# Designing a minibinder for the chaperone NapD

The target is the chaperone NapD from Rhodospirillales: MPRAPEVHISSLVIQHSPDRTEAVREAANAVAGLEWCASENGKAVVTLVTASAAEVVDRIAQLNAVPGVHTTTMVYHHYEPADAIDAA

The starting minibinder is: MEKLLKELGIKGSIKKAGSRTLIPILLRKKGNLYLIQIVIKPSKKKEKPPTRKFNELKKDGSIPSITIEVYADSEEEIEKALKEIIKIFKNQ

Co-folded model of the target and the binder:
């Protein structure tokens, strides 16, 4: 089926071991579409921008696989048609 | 806006994507850490956003979080809203 272009905008809270903060941050920043926003004491908030809901699930699974991550919880999700920003 | 967060001494970030601007911030009150997820929406409809819906989720060591949706169309309106939210949170 043709896929209408979408943008999915999510915020996630990562609960992780506090002594692994830098390692978790580096791994999270390597996840496509994900940005580390703020953290304290083993709790981090990140934003995630993807092209589909399936990618949100995939990115959460990647985060959950990072050593030291205990939970990844979605606290906000919005999607809309992608803007006229051209794909190259 | 990141400058404003830094001037206020608040851990947080600003992410603009699509029609939304997300401003997740961490605030501490009486020794407890809270996530305030601020979502800026365009104000085409001119309706006031719903005020405060507290999502106090206690999940195995997660932090309490609140999502606040705000209509604003300029950086000035966003900054004003951010300052008001922080003031209200600290006055509770």
């Amino acid at each position: 089926m043709p896929r209408a272009p979408e943008v999915h905008i999510s915020s996630l809270v990562i609960q992780h071991s506090p002594d692994r903060t830098e390692a978790v941050r580096e791994a999270a920043n390597a996840v496509a579409g994900l940005e580390w926003c703020a953290s304290e004491n083993g709790k981090a908030v990140v934003t995630l921008v993807t092209a589909s809901a399936a990618e949100v699930v995939d990115r959460i699974a990647q985060l959950n696989a990072v050593p030291g991550v205990h939970t990844t919880t979605m606290v906000y999700h919005h999607y809309e048609p992608a803007d006229a920003i051209d794909a190259a | 806006m990141e400058k404003l967060l830094k001037e206020l001494g608040i851990k947080g970030s600003i992410k603009k994507a699509g029609s939304r601007t997300l401003i997740p911030i961490l605030l501490r009150k009486k020794g407890n850490l809270y996530l305030i997820q601020i979502v800026i929406k365009p104000s085409k409809k001119k309706e006031k956003p719903p005020t405060r819906k507290f999502n106090e989720l206690k999940k195995d060591g997660s932090i309490p979080s609140i999502t606040i949706e705000v209509y604003a169309d300029s950086e000035e309106e966003i900054e004003k809203a951010l300052k008001e939210i922080i003031k209200i949170f600290k006055n509770q």

All structures and binding effects described here are computed predictions, not measurements.

## 1. What does K59S do?

Binder K59, on strand 5, has no stable contact with the target. Its replacement with serine has a neutral predicted effect. Serine finds no partner either, which probably explains the indifference. The starting design remains the running best.

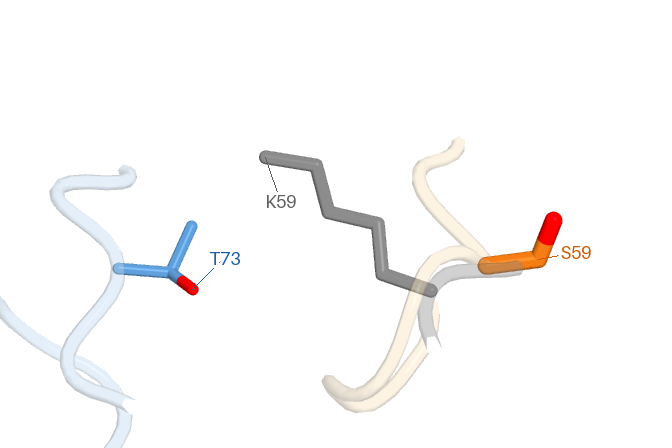
K59S near target T73, with the old side chain in gray, the new one in orange and the target in blue. Throughout, dashed lines are the polar contacts of just the one model drawn; the description keeps to bonds found in a majority of the models.

## 2. How does G12Y/L26Y fare?

Binder loop residue G12 grazes target C37 and A38, while L26, on strand 2, rests against target A38 and S39. The predicted effect is negative. Y12 has no lasting contact, though Y26 meets target A38, E40 and V45 and hydrogen-bonds to the backbone of K43. Binder P24 and L22 lose target C37 and I9, respectively, so the added bulk may disturb neighboring packing.

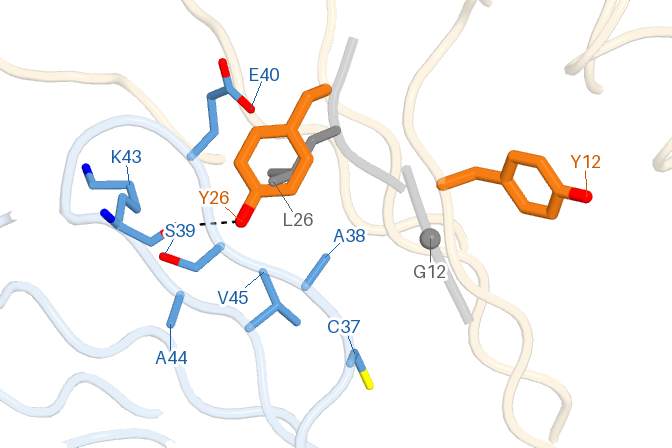
G12Y/L26Y with target C37, A38, S39, E40, K43 and V45.

## 3. What happens with S13T/L26R?

This candidate changes binder S13, a loop residue against target C37, along with L26, beside target A38 and S39. The predicted effect is strongly negative, and no reliable bound arrangement emerges. Arginine's charge may be poorly tolerated where leucine sat, but threonine could also contribute.

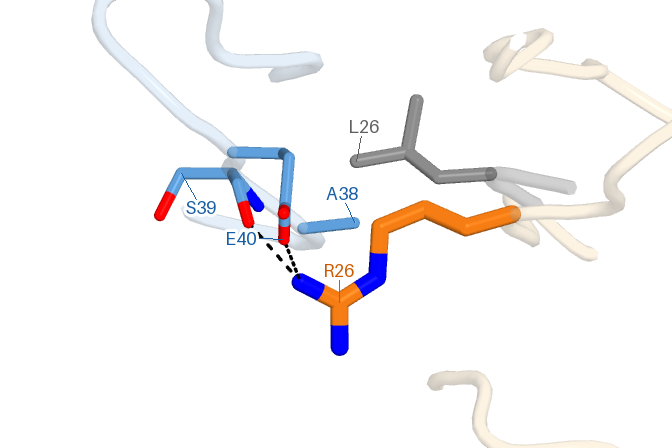
L26R with target A38, S39 and E40.

## 4. What comes of A17D/G61S?

On binder strand 1, A17 touches target I9, while the backbone of loop residue G61 hydrogen-bonds to target K43. Together the replacements have a strongly negative predicted effect, leaving the binder's placement uncertain. A carboxylate beside isoleucine is a plausible cause, as is losing glycine's backbone freedom.

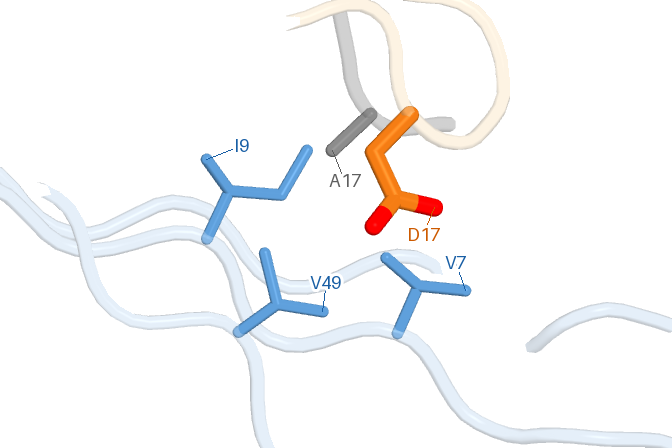
A17D with target V7, I9 and V49.

## 5. What does L33A change?

Binder L33, on strand 3, lies against target E40. The predicted effect of shortening it is negative. Alanine hardly reaches E40, suggesting that leucine usefully covers the glutamate's nonpolar stem.

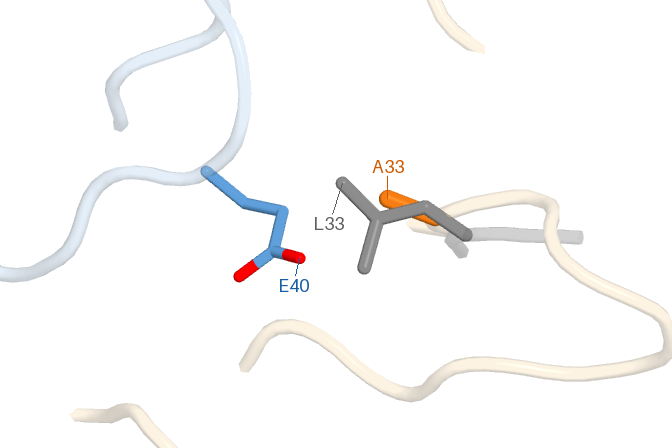
L33A with target E40.

## 6. What about L35A?

Further along strand 3, binder L35 meets target V45 and V75. Here the predicted effect is neutral. The binder shifts, bringing A35 against target V13, P24 against target T47 and Q37 against target S11. This repacking may compensate for the missing leucine.

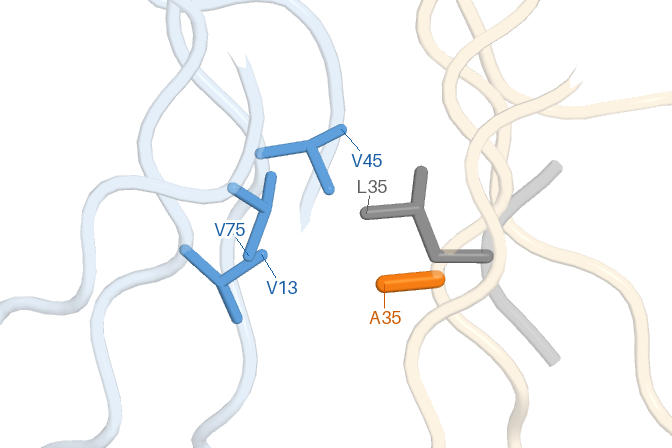
L35A with target V13, V45 and V75.

## 7. How does G12E play out?

This candidate changes only binder G12, which brushes target C37 and A38. Its predicted effect is negative. The glutamate finds no stable partner, and despite new contacts elsewhere, binder K11 loses its salt bridge to target E40. Glycine may allow a loop shape that suits this surface.

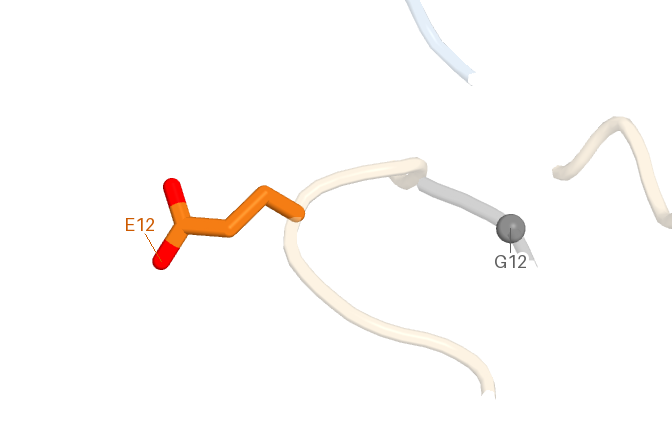
G12E, with the old binder overlaid on the new pose and no target residue close enough to draw.

## 8. What does G12A/L26F do?

Binder G12, at the edge of target C37 and A38, gains a methyl group, and L26, against target A38 and S39, becomes aromatic. The predicted effect comes out negative. A12 only skims target C37, while F26 adds target A44 and V45 to leucine's contacts. Binder K11 loses its salt bridge, as with G12E, which casts suspicion on the loop replacement without clearing phenylalanine.

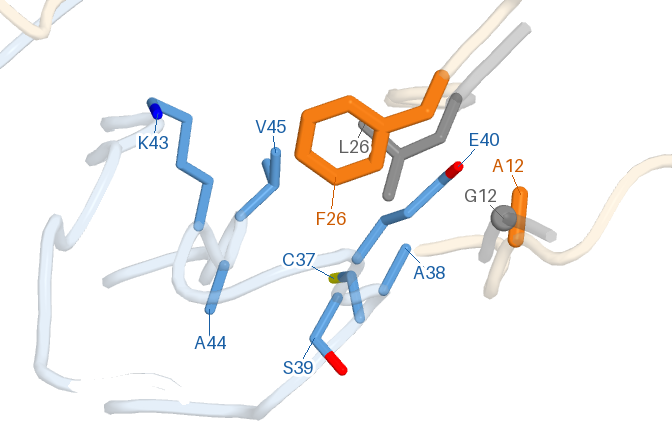
G12A/L26F with target C37, A38, S39, E40, A44 and V45.

## 9. How does K15F/P24N fare?

Binder K15, on strand 1, forms a salt bridge with target E35 and touches T47. Binder P24, on strand 2, sits against target C37 and V45. The pair's predicted effect is negative. F15 reaches target V49 but cannot form the salt bridge, and N24 trades target C37 for a hydrogen bond to S11. These gains probably fail to repay the lost charge pairing and packing.

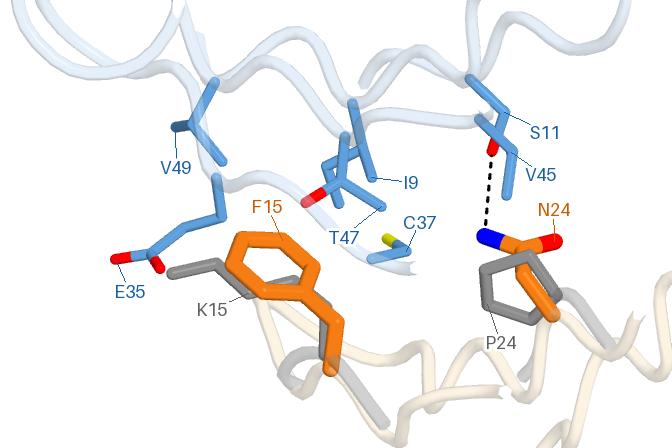
K15F/P24N with target S11, E35, C37, V45, T47 and V49.

## 10. What happens with L35F?

Binder L35, against target V45 and V75, now becomes larger. This has a negative predicted effect. Phenylalanine keeps both valines and adds target V13, but binder L22 loses target T47. Fitting the ring may cost packing elsewhere in this design.

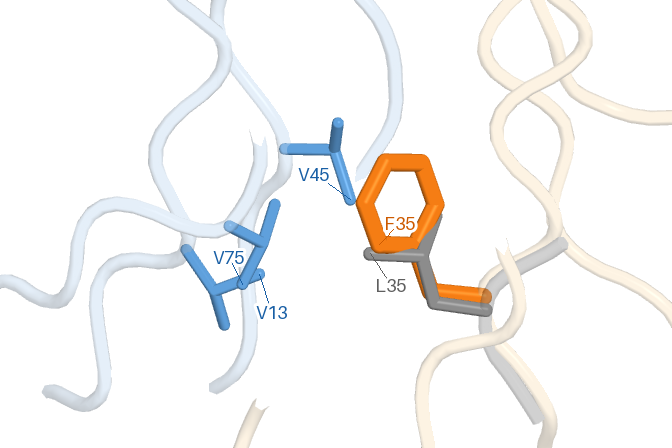
L35F with target V13, V45 and V75.

## 11. What comes of L22N/R28H?

Both positions lie on binder strand 2, where L22 nestles among target I9, T47 and Y76, and R28 forms a salt bridge with target E40. The predicted effect is negative. N22 only grazes target I9, S11 and Y76, and H28 offers E40 a hydrogen bond in place of the salt bridge. Either loss could be responsible.

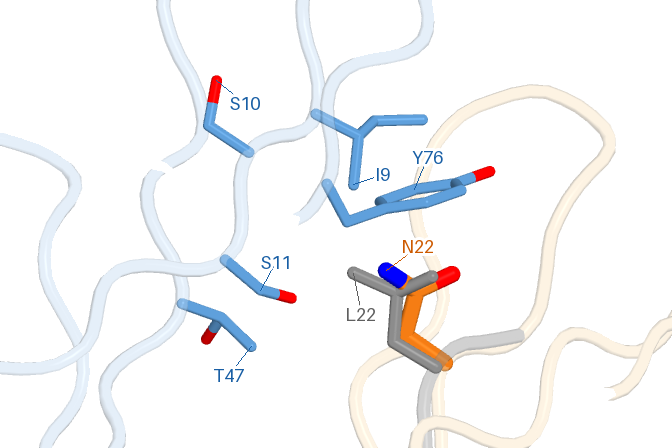
L22N with target I9, S10, S11, T47 and Y76.

## 12. What does Q37N/S62G change?

Binder Q37, on strand 3, hydrogen-bonds to target S11, and loop residue S62 lightly touches target Q15 and K43. The predicted effect is positive, making this candidate the running best. Both new residues keep those contacts, while binder K15 and A17 gain target V49, and binder L22 gains target S10. A shorter amide or a more flexible loop may let the strands settle closer.

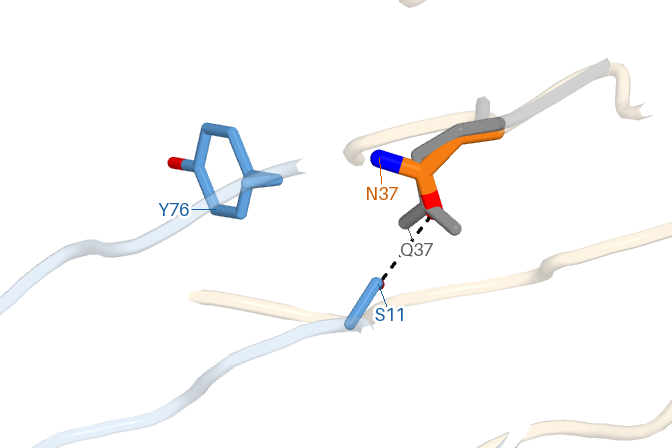
Q37N with target S11 and Y76.

## 13. How does D60I play out?

Binder D60, on strand 5, has no consistent partner on the target. Isoleucine brings a positive predicted effect and joins the running best. It contacts target T73 and V75, whose methyl groups likely suit a branched hydrocarbon better than a charged aspartate.

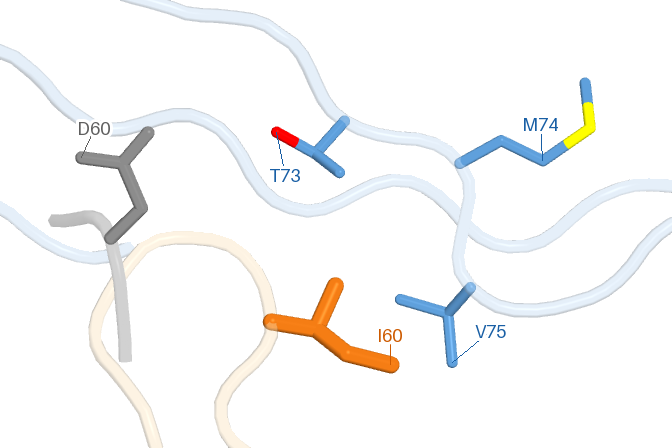
D60I with target T73, M74 and V75, with the old binder overlaid on the new pose.

## 14. What about R20S?

In the running best, R20 on strand 2 lies along target I9 and H78 and hydrogen-bonds to Y76. The replacement's predicted effect is negative. Serine scarcely reaches target I9, H78 and E80, and binder L22 loses target S10 and Y76. Arginine's long stem and polar tip both appear useful here.

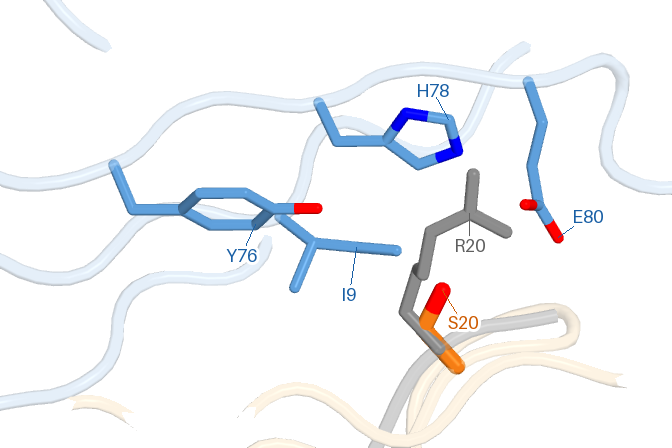
R20S with target I9, Y76, H78 and E80.

## 15. What does R20K/P24E do?

Binder R20 engages target I9, Y76 and H78, while P24 now rests on target C37, V45 and T47. Replacing both has a strongly negative predicted effect, with no dependable model of the complex. Burying glutamate in proline's largely nonpolar site is a likely problem, though lysine may also be an imperfect substitute for arginine.

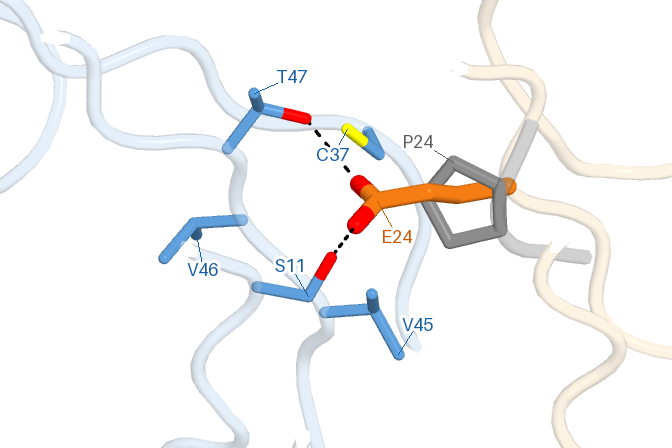
P24E with target S11, C37, V45, V46 and T47.

## 16. How does K16L/L35F fare?

Binder K16, on strand 1, just brushes target I9, and L35 still meets target V45 and V75. The predicted effect is neutral, so neither replacement is kept. L16 makes no stable contact, and F35 again adds target V13, while binder K15, A17 and L22 give up the contacts gained with Q37N/S62G. Either K16L or the updated running best could explain the difference from L35F alone.

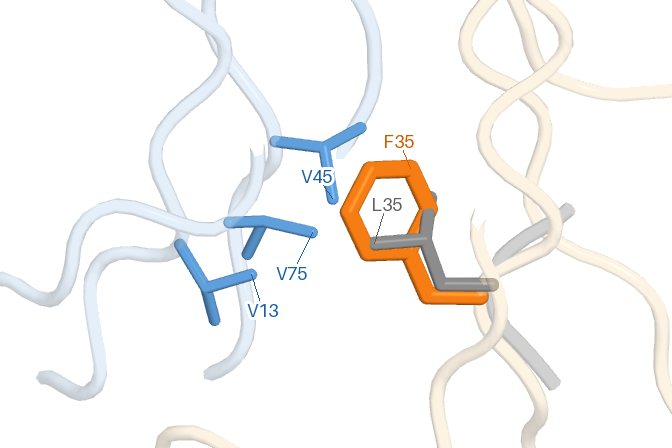
L35F beside target V13, V45 and V75.

## 17. What happens with I40V/R52Y?

Neither binder I40, on strand 3, nor R52, on strand 4, steadily touches the target. The predicted effect is positive, and both replacements enter the running best. The new residues also lack stable target contacts, so the interface does not explain the gain.

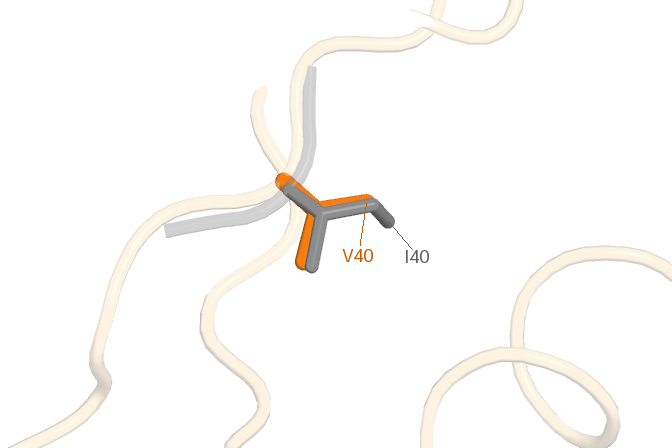
I40V, with no target residue close enough to draw.

## 18. What does N37E change?

Binder N37 hydrogen-bonds to target S11 and lies against V75. With glutamate the predicted effect is neutral, and the running best retains asparagine. E37 preserves both interactions and adds target Y76, suggesting that this site tolerates a charge when the hydrogen bond survives.

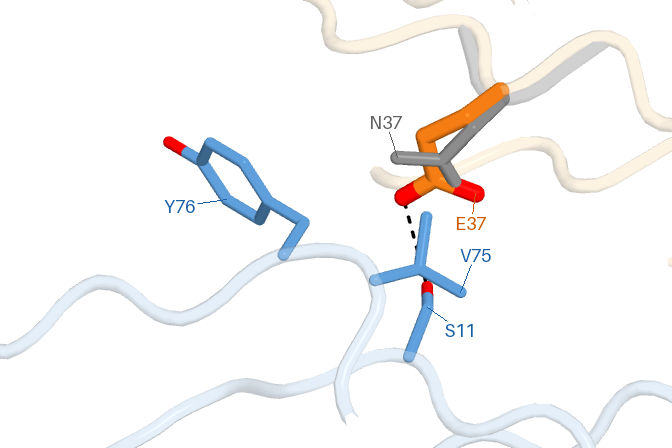
N37E with target S11, V75 and Y76.

## What does NapD want from a binder?

The best design overall carries Q37N/I40V/R52Y/D60I/S62G. Their combined predicted effect is strongly positive relative to the start, and the interface is modelled with confidence.

Its sequence is: MEKLLKELGIKGSIKKAGSRTLIPILLRKKGNLYLINIVVKPSKKKEKPPTYKFNELKKIGGIPSITIEVYADSEEEIEKALKEIIKIFKNQ

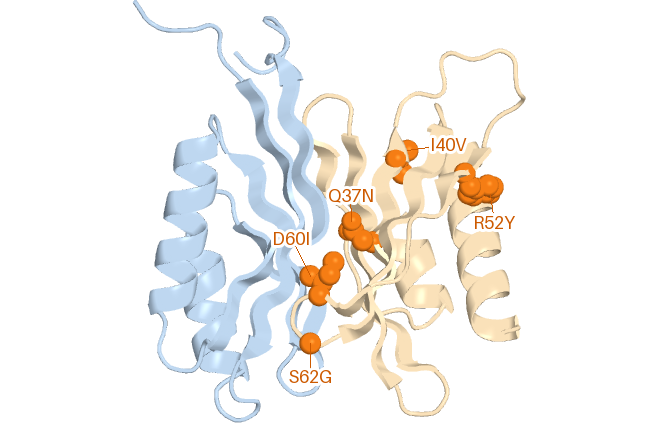
The whole final complex, with the target in pale blue, the binder in pale orange and side chains that differ from the start as orange spheres.

The predictions favor a nonpolar binder face against the target's strands: A17 and L22 around target I9, P24 over target C37, V45 and T47, and I60 against target T73 and V75. Leucine suits binder positions 26 and 33, while position 35 also tolerates alanine.

Around that face, they favor matched polar partners: binder K15 for target E35, binder K11 and R28 for target E40, and the long binder R20 for target Y76 and H78. Every side chain tried at binder position 37 hydrogen-bonds to target S11. G62, V40 and Y52 belong to favorable pairs, but their individual value is unknown.

The predictions argue against replacing binder G12 or trimming R20 or L33. Less certainly, because these replacements came in pairs, they disfavor charges at binder positions 17, 24 and 26 and asparagine at 22 or 24. Aromatic rings at binder positions 15, 26 and 35 reach more of the target, yet no candidate carrying one improves predicted binding.